# Fitting a minibinder to an Amycolatopsis PIN domain-containing protein

The binder covers a mostly helical surface on a PIN domain-containing protein from Amycolatopsis, where nonpolar side chains lie among charged ones. All structures and outcomes here are computed predictions, and none comes from an assay.

The target: MILVADASFATKVLLEEEGTDIALSWWNEESAIWCAPSIVEVEVEAVLAVRQRRDPKVFGRHRHKLASTTWANMLDGFVLHTIDREVAHLASRLIRDHGPLRGADACYLAVAAQLLEEGPGTEVVLGSFDQQQRRAASAAGIPLTALSPPRSTEGPS

The starting binder, 89 residues long: MEKIIDIIFEIVPGDFDEKQVDRLYSLMEELMAELKKSSPEDYEEAKGLYRSIKEEYESFRAGKTSSKRFKMAVIRFFWFVMRVRDKQQ

The two are predicted to dock like this:
Amino acid sequence: MILVADASFATKVLLEEEGTDIALSWWNEESAIWCAPSIVEVEVEAVLAVRQRRDPKVFGRHRHKLASTTWANMLDGFVLHTIDREVAHLASRLIRDHGPLRGADACYLAVAAQLLEEGPGTEVVLGSFDQQQRRAASAAGIPLTALSPPRSTEGPS
Amino acid sequence: MEKIIDIIFEIVPGDFDEKQVDRLYSLMEELMAELKKSSPEDYEEAKGLYRSIKEEYESFRAGKTSSKRFKMAVIRFFWFVMRVRDKQQ
């Protein structure tokens, strides 16, 4: 199982907010392979920096330091994909066919689509909490993670 | 609280040993004893987090899982500690 994780999905693992339980279920799945375009490194850093500037009392020194340290460890486990000409062309087509869609967001879809084509029988899903990106992925036939966990008999253990 | 934060920052970033985990457990038990007196709701949450950390560590030691599940359970406890500290400011 390959998960193409965008910055919003990765950030849910790093922080404690709505959707974290879904993201953690994937992180805790030992057989899941986390993939992303290489820009995910920069995008998550930007998210953390914005959080610190916007809400420094809540996202203070210890929270930021732990999130940054955790992200470095997570990123070492990612299979990162270069945004080469082929990925860029596919991302451009996805924008034209399924826009509106931001350029960076289209790169995640392009990587997911490329993996689906290259790995027959390989399960690939896009992990995102961005509704615009999810709409475009759905329209392009790219499988998506669920936005809520499967029904549970007990609370989290 | 600072001792718990310190040990978490020893365990999460890299390699860790059983002595560091034992130290974490001892500090968590001290915190839980304090919370049992001051905040029953926080005490119950801390108990759940402690159980989860122990289960993930045992699973890691048994070779059933990698250390990443254990470390994530410790990170969830860090967020709990920060919430408790924010209430006490």
């Amino acid at each position: 199982m390959i998960l193409v994780a965008d910055a919003s999905f990765a950030t849910k693992v790093l922080l404690e907010e709505e959707g974290t339980d879904i993201a953690l279920s994937w992180w805790n799945e030992e057989s899941a392979i986390w993939c992303a375009p290489s820009i995910v490194e920069v995008e998550v850093e930007a998210v953390l920096a914005v959080r610190q500037r916007r809400d420094p009392k809540v996202f203070g020194r210890h929270r930021h330091k732990l999130a940054s340290t955790t992200w470095a460890n997570m990123l070492d486990g990612f299979v990162l994909h270069t945004i080469d000409r082929e990925v860029a062309h596919l991302a451009s087509r996805l924008i034209r066919d399924h826009g509106p869609l931001r350029g960076a967001d289209a790169c995640y879809l392009a990587v997911a689509a490329q993996l689906l084509e290259e790995g027959p029988g390989t399960e690939v899903v896009l992990g995102s909490f961005d509704q615009q990106q999810r709409r475009a992925a759905s329209a392009a036939g790219i499988p998506l993670t669920a936005l809520s966990p499967p029904r549970s008999t007990e609370g989290p253990s | 609280m600072e001792k718990i934060i310190d040990i978490i920052f020893e365990i999460v970033p890299g390699d860790f040993d059983e002595k560091q985990v034992d130290r974490l457990y001892s500090l968590m038990e001290e915190l839980m004893a304090e919370l049992k007196k001051s905040s029953p709701e926080d005490y119950e949450e801390a108990k759940g987090l402690y159980r989860s950390i122990k289960e993930e560590y045992e699973s890691f030691r048994a070779g059933k899982t990698s250390s990443k599940r254990f470390k994530m359970a410790v990170i969830r406890f860090f967020w709990f500690v920060m919430r408790v500290r924010d209430k006490q400011q």

The binder meets this surface chiefly through its first and fourth helices. Each round makes two substitutions in the running best, initially the starting binder, and is judged against it.

## 1. R76H and R83E

In the binder's fourth helix, R76 hydrogen-bonds to the backbone of target V13 and L15, while R83 forms a salt bridge with target E16. Does the R76H, R83E variant hold on more tightly?

Seemingly not; its predicted grip loosens greatly. No reliable bound arrangement emerges. Histidine may lack arginine's reach, and E83 would plausibly repel E16.

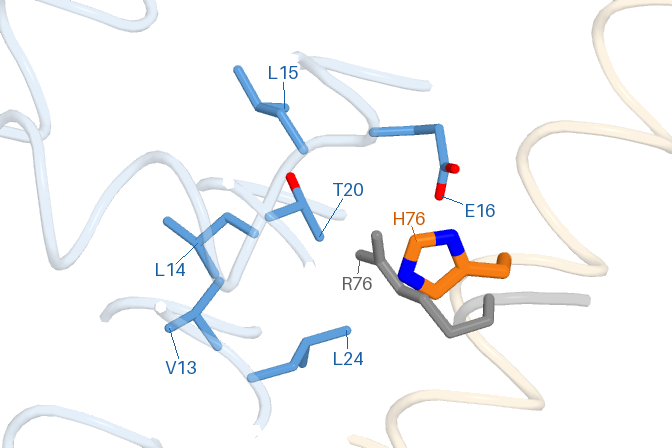
R76H near target V13, L15 and L24, with the old side chain gray, the new one orange and target residues blue. Dashes in these pictures mark polar contacts in a single prediction; the discussion ignores those that don't recur across predictions.

## 2. F9Y and V12I

In the first helix, F9 rests against target H62, K65 and L66, while V12 contacts L66 and N73. What would you anticipate from F9Y with V12I?

A predicted improvement, making this the running best. Y9 hydrogen-bonds to both the side chain and backbone of H62, while I12 keeps valine's contacts. Binder R76 trades its backbone bonds for a salt bridge with target D21. Tyrosine's hydroxyl may help, though neither substitution is tested alone.

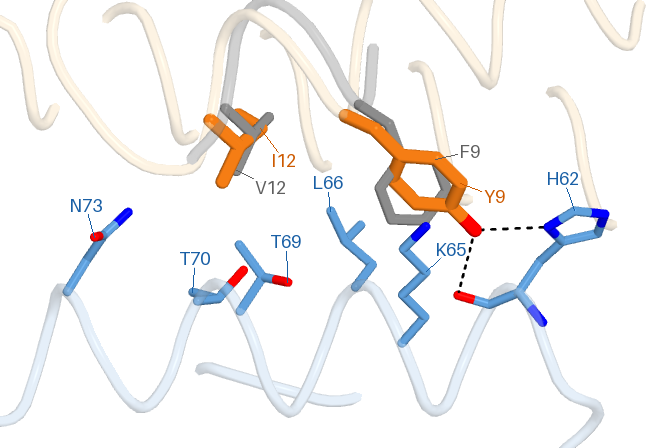
F9Y and V12I near target H62, K65, L66 and N73.

## 3. K68L and M82E

In the fourth helix, K68 lies against target W27 and hydrogen-bonds to its backbone; M82 rests on target H62 and R63. What happens with K68L and M82E?

Predicted binding deteriorates sharply, and the model cannot place the binder with confidence. Leucine cannot make lysine's hydrogen bond, and glutamate may replace methionine's nonpolar packing poorly.

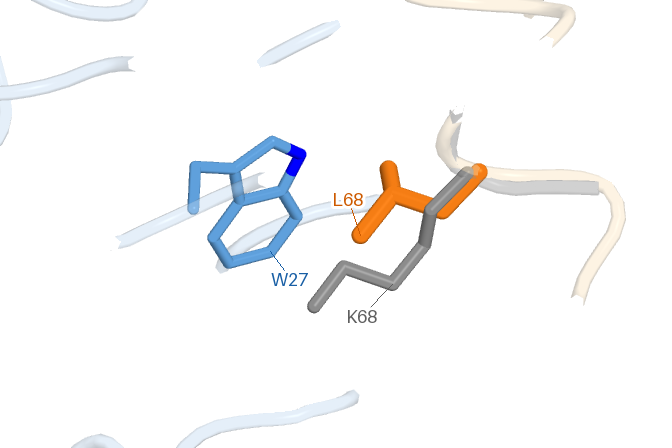
K68L beside target W27, overlaid on the earlier design's pose.

## 4. Y9M and K68N

Binder Y9 hydrogen-bonds to target H62, and K68 to target W27. Is the effect of Y9M with K68N positive, negative or null?

Strongly negative for predicted affinity. M9 keeps target K65 and L66 but loses H62, while N68 leaves W27 for target N73. The binder's bonds to D21 and E30 also disappear, suggesting that it shifts without these two anchors.

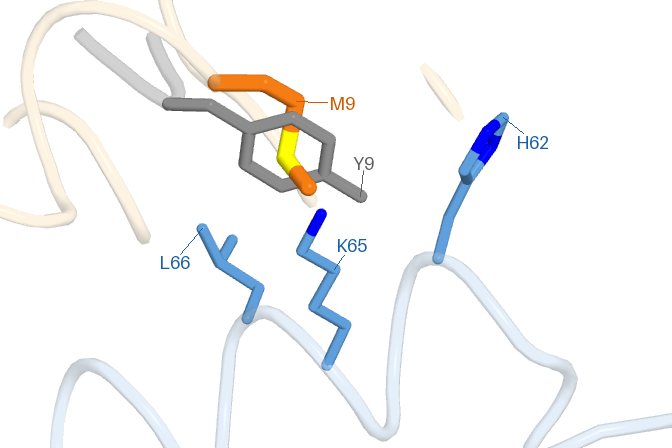
Y9M near target H62, K65 and L66.

## 5. R69V and F78H

In the fourth helix, R69 leans on target N28, and F78 covers target H62, R63 and L66. What would you expect from R69V with F78H?

Expect much weaker binding, as the prediction finds no dependable fit. Valine is short and favors helices less, while histidine may be too polar for phenylalanine's patch.

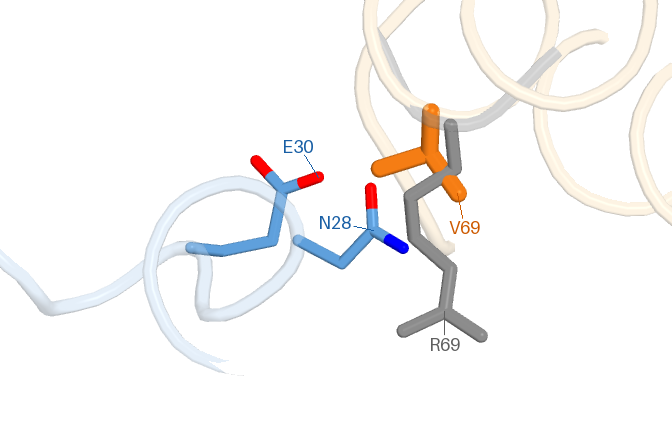
R69V near target N28 and E30, overlaid on the earlier design's pose.

## 6. K71N and M82K

Binder K71, in the fourth helix, only grazes target N73, whereas M82 packs against H62 and R63. Do K71N and M82K improve or spoil binding?

They are predicted to spoil it badly, leaving the binder's placement uncertain. Losing methionine's packing is a plausible cause, perhaps compounded by a positive charge beside R63.

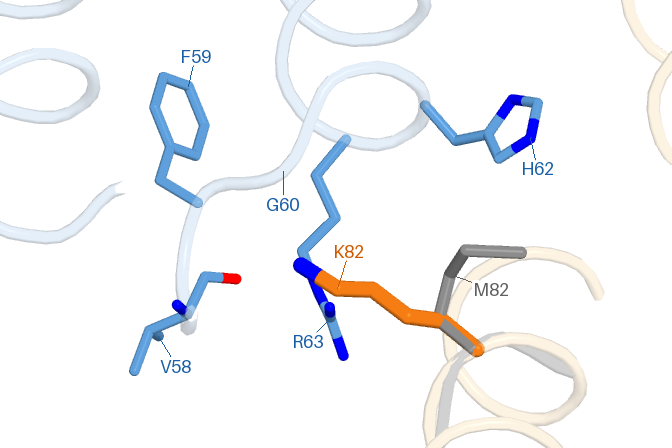
M82K near target H62 and R63, overlaid on the earlier design's pose.

## 7. P13G and T65Y

P13 in the binder's first helix rests on target T69, and loop residue T65 brushes target E30. Does the P13G, T65Y variant hold on more tightly?

Yes, according to the prediction, and it becomes the running best. Y65 lies against E30, while G13 makes little contact. Added packing or a backbone freed from proline might help, but the contacts do not settle which.

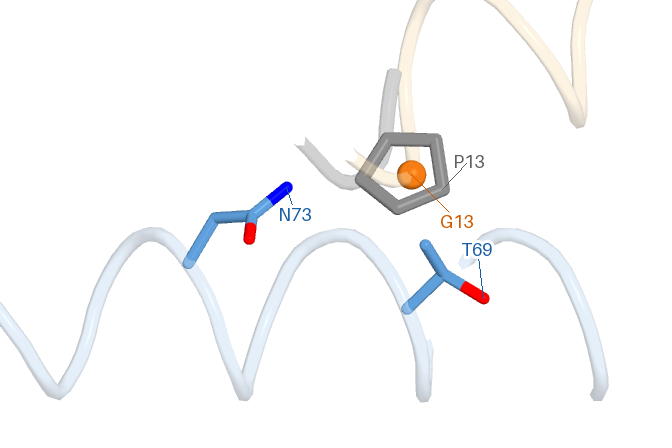
P13G near target T69 and N73.

## 8. K64I and D86N

Binder loop residue K64 has no lasting target contact, while D86 in the fourth helix forms a salt bridge with target R63. What would you anticipate from K64I with D86N?

A decline in predicted binding. I64 also finds no steady partner, and N86 merely skims target K57. Losing the charge pair with R63 is the likelier cause.

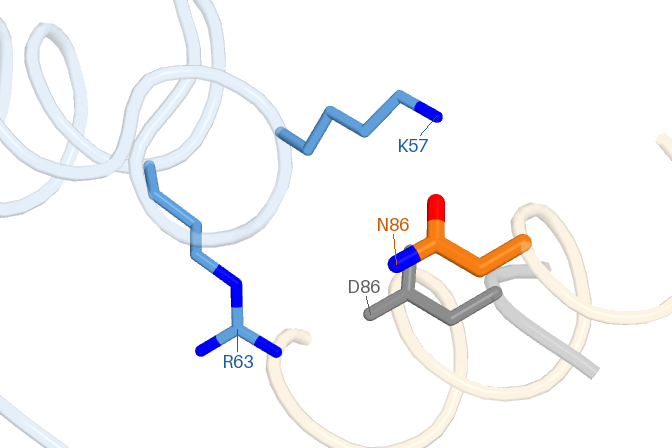
D86N near target K57 and R63.

## 9. I8H and M82S

I8 in the binder's first helix lightly touches target L66, and M82 sits against H62 and R63. What happens with I8H and M82S?

Modelled binding deteriorates severely, with no convincing complex. Serine is probably too small to fill methionine's place, though a polar histidine near L66 could also contribute.

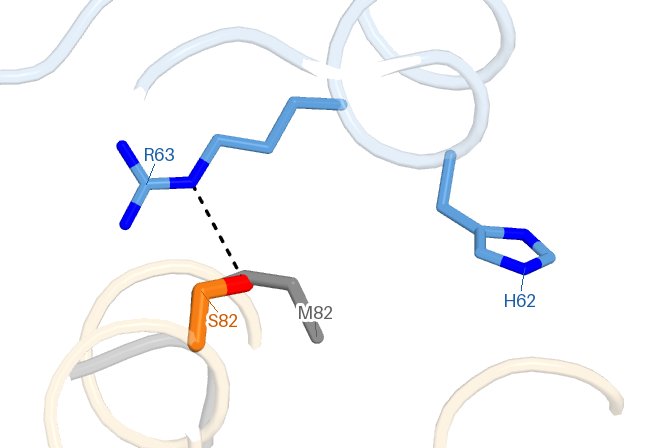
M82S near target H62 and R63.

## 10. I75A and R85H

In the fourth helix, I75 packs against target L66 and T70, and R85 hydrogen-bonds to target H62. Is the effect of I75A with R85H positive, negative or null?

Negative for predicted affinity. A75 scarcely reaches either partner, and H85 has no stable contact. Both shorter side chains probably leave gaps, and binder R76 also loses its bridge to D21.

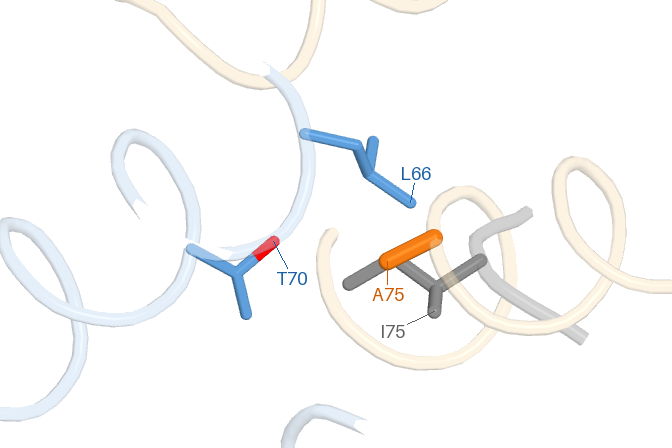
I75A near target L66 and T70.

## 11. I12V and M72S

Binder I12 contacts target L66 and N73, and M72 in the fourth helix rests on target L24. What would you expect from I12V with M72S?

Expect stronger binding, as modelled; this becomes the running best. The restored V12 keeps the same contacts, while S72 exchanges L24 packing for a hydrogen bond to target N28. A small polar residue may suit this spot, and binder Y9 also settles against H62.

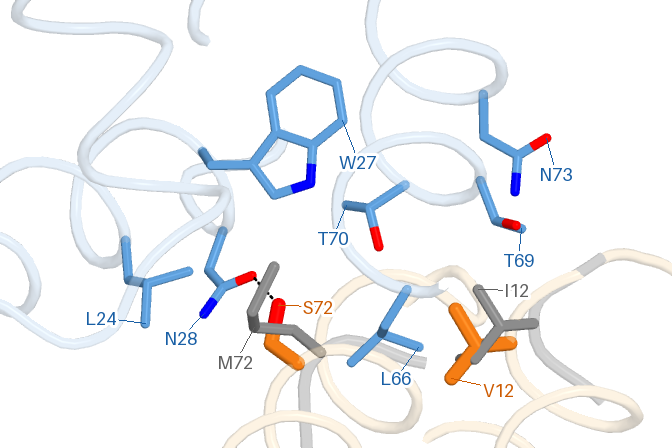
I12V and M72S near target L24, N28, L66 and N73.

## 12. S66N and R76M

Binder loop residue S66 hydrogen-bonds to target E30, and R76 pairs with target D21. Do S66N and R76M improve or spoil binding?

They spoil it in the prediction. N66 preserves the bonds to E30 and adds packing, but M76 only rests on target L24. That contact apparently cannot replace the salt bridge.

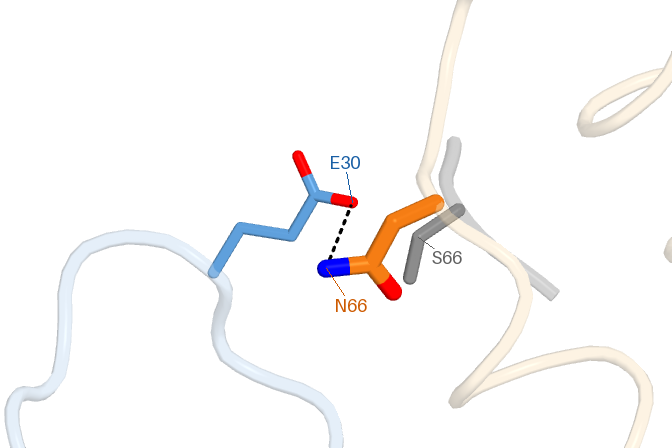
S66N beside target E30.

## 13. F78H and R85M

Binder F78 spans target H62, R63 and L66, and R85 hydrogen-bonds to H62. Does the F78H, R85M variant hold on more tightly?

Seemingly not; its predicted grip loosens. H78 keeps H62 and L66 but loses R63, and M85 finds no lasting partner. Both the smaller ring and the missing hydrogen bond may matter.

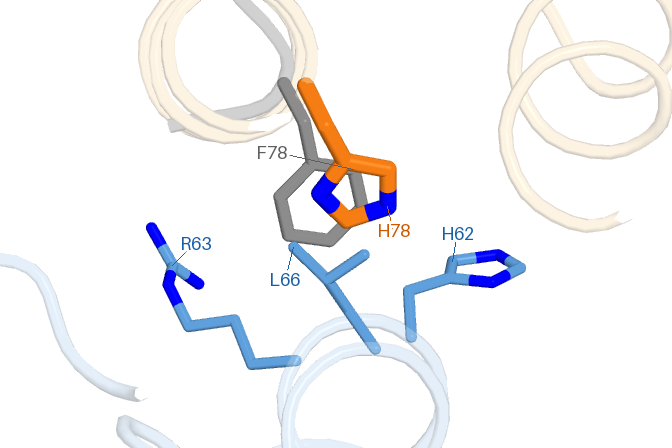
F78H near target H62, R63 and L66.

## 14. E2D and Y65H

E2 in the binder's first helix grazes target H62, while Y65 lies against target E30. What would you anticipate from E2D with Y65H?

Essentially no predicted change, so the running best stays. D2 remains marginal, and H65 only brushes E30, suggesting that close packing there is dispensable.

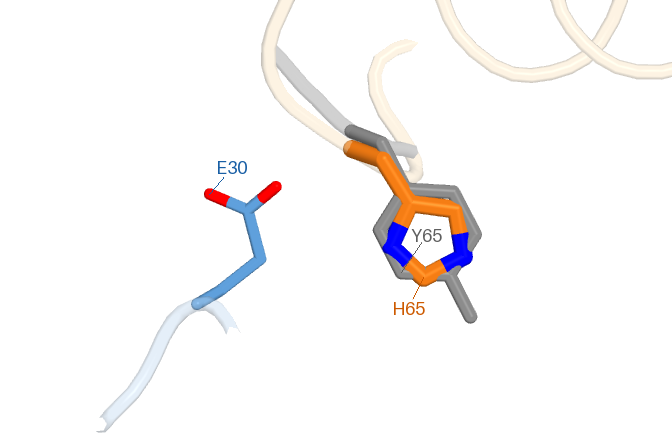
Y65H beside target E30.

## 15. R76K and M82Y

Binder R76 bridges to target D21, and M82 contacts H62 and R63. What happens with R76K and M82Y?

Predicted binding deteriorates. K76 hardly reaches D21, so positive charge alone seems insufficient. Y82 keeps R63 and hydrogen-bonds to the backbone of target K57, but loses H62, as does binder R85. The ring may fit less well than flexible methionine.

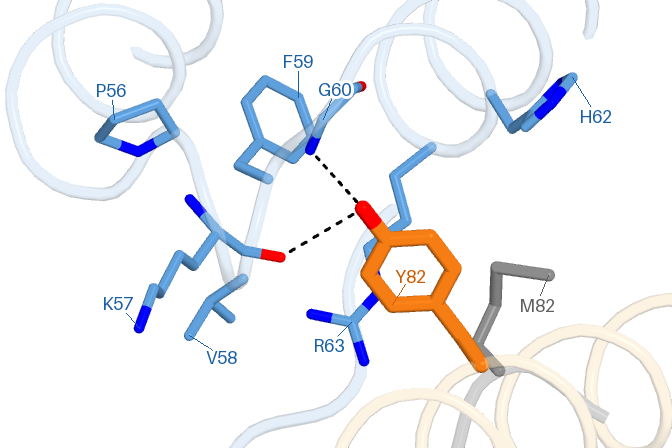
M82Y near target K57, H62 and R63.

## 16. G13S and Y65I

Binder G13 skims target T69 and N73, and Y65 rests on E30. Is the effect of G13S with Y65I positive, negative or null?

Roughly null for predicted affinity, and neither is kept. S13 makes a backbone hydrogen bond to N73, while I65 has little contact with E30. These positions may be tolerant, or their effects may cancel.

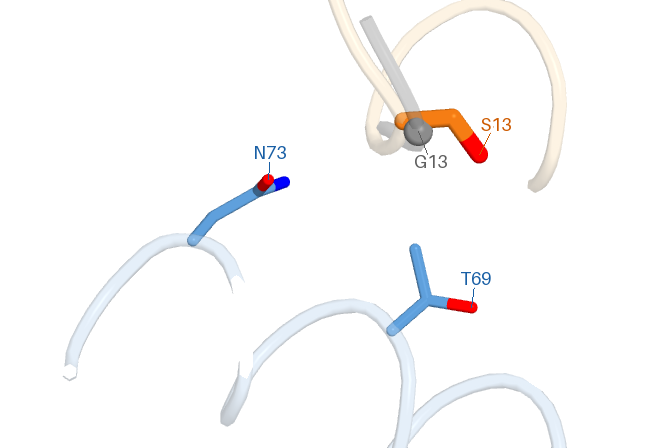
G13S near target T69 and N73.

## 17. I8Y and M82E

Binder I8 brushes target L66, and M82 packs against H62 and R63. What would you expect from I8Y with M82E?

Expect far weaker binding, by the prediction. Y8 gains L66 packing and a hydrogen bond to target T70, and E82 forms a salt bridge with R63. Yet both E82 and binder Y9 lose H62, which may outweigh these gains.

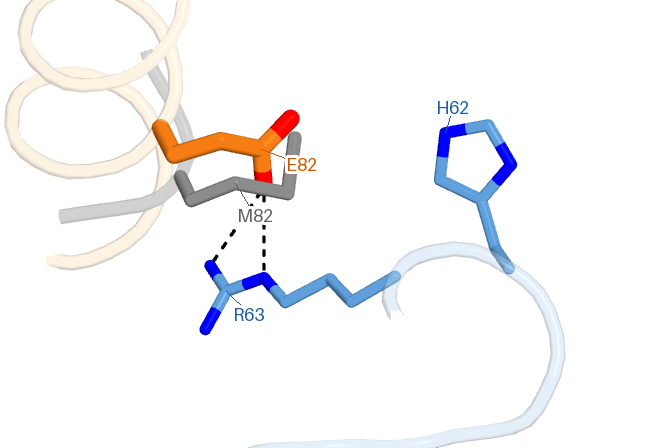
M82E near target H62 and R63.

## 18. Y65F and K68R

Binder Y65 rests on target E30, while K68 packs against target W27 and hydrogen-bonds to its backbone. Do Y65F and K68R improve or spoil binding?

They seem to do neither in the prediction, so the running best stands. F65 and R68 preserve these contacts, presumably because each resembles the residue it replaces.

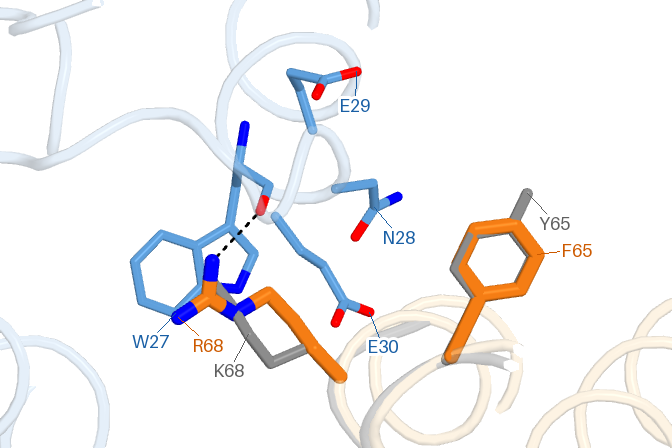
K68R and Y65F near target W27 and E30.

## What the predictions favor

The best design comes from round 11 and differs from the start by F9Y, P13G, T65Y and M72S. It is predicted to bind far better, with a confidently modelled interface.

Its sequence: MEKIIDIIYEIVGGDFDEKQVDRLYSLMEELMAELKKSSPEDYEEAKGLYRSIKEEYESFRAGKYSSKRFKSAVIRFFWFVMRVRDKQQ

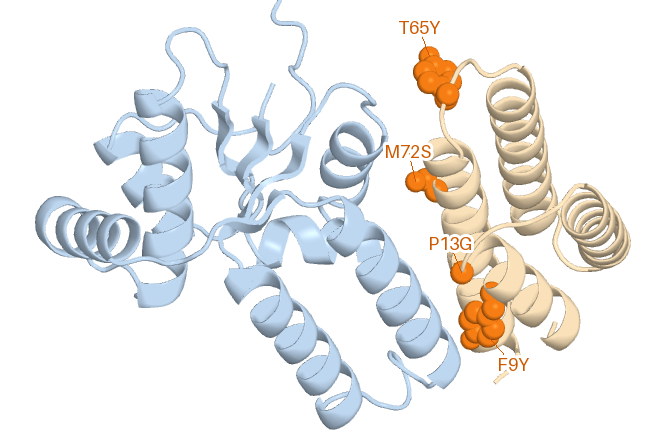
The final complex, with the target pale blue, the binder pale orange and side chains that differ from the start as orange spheres.

Substitutions came in pairs, so individual preferences remain inferences. Around target H62, R63 and L66, the predictions favor binder Y9 and R85 for hydrogen bonding, and I75, F78 and M82 for nonpolar packing. Binder W79, never varied, covers target L15, E16, T20 and L24.

Charge pairs flank this packing: binder R76 with target D21, R83 with E16, and D86 with R63. Target W27 appears to want a long, basic residue at binder position 68, and target N28 a small hydrogen-bonding partner at 72. Binder positions 12, 13 and 65 seem more forgiving.

The predictions argue against breaking the charge pairs, shrinking I75, making F78 polar or giving up contact with H62. Every variant replacing M82 fares worse, even one that gains a salt bridge.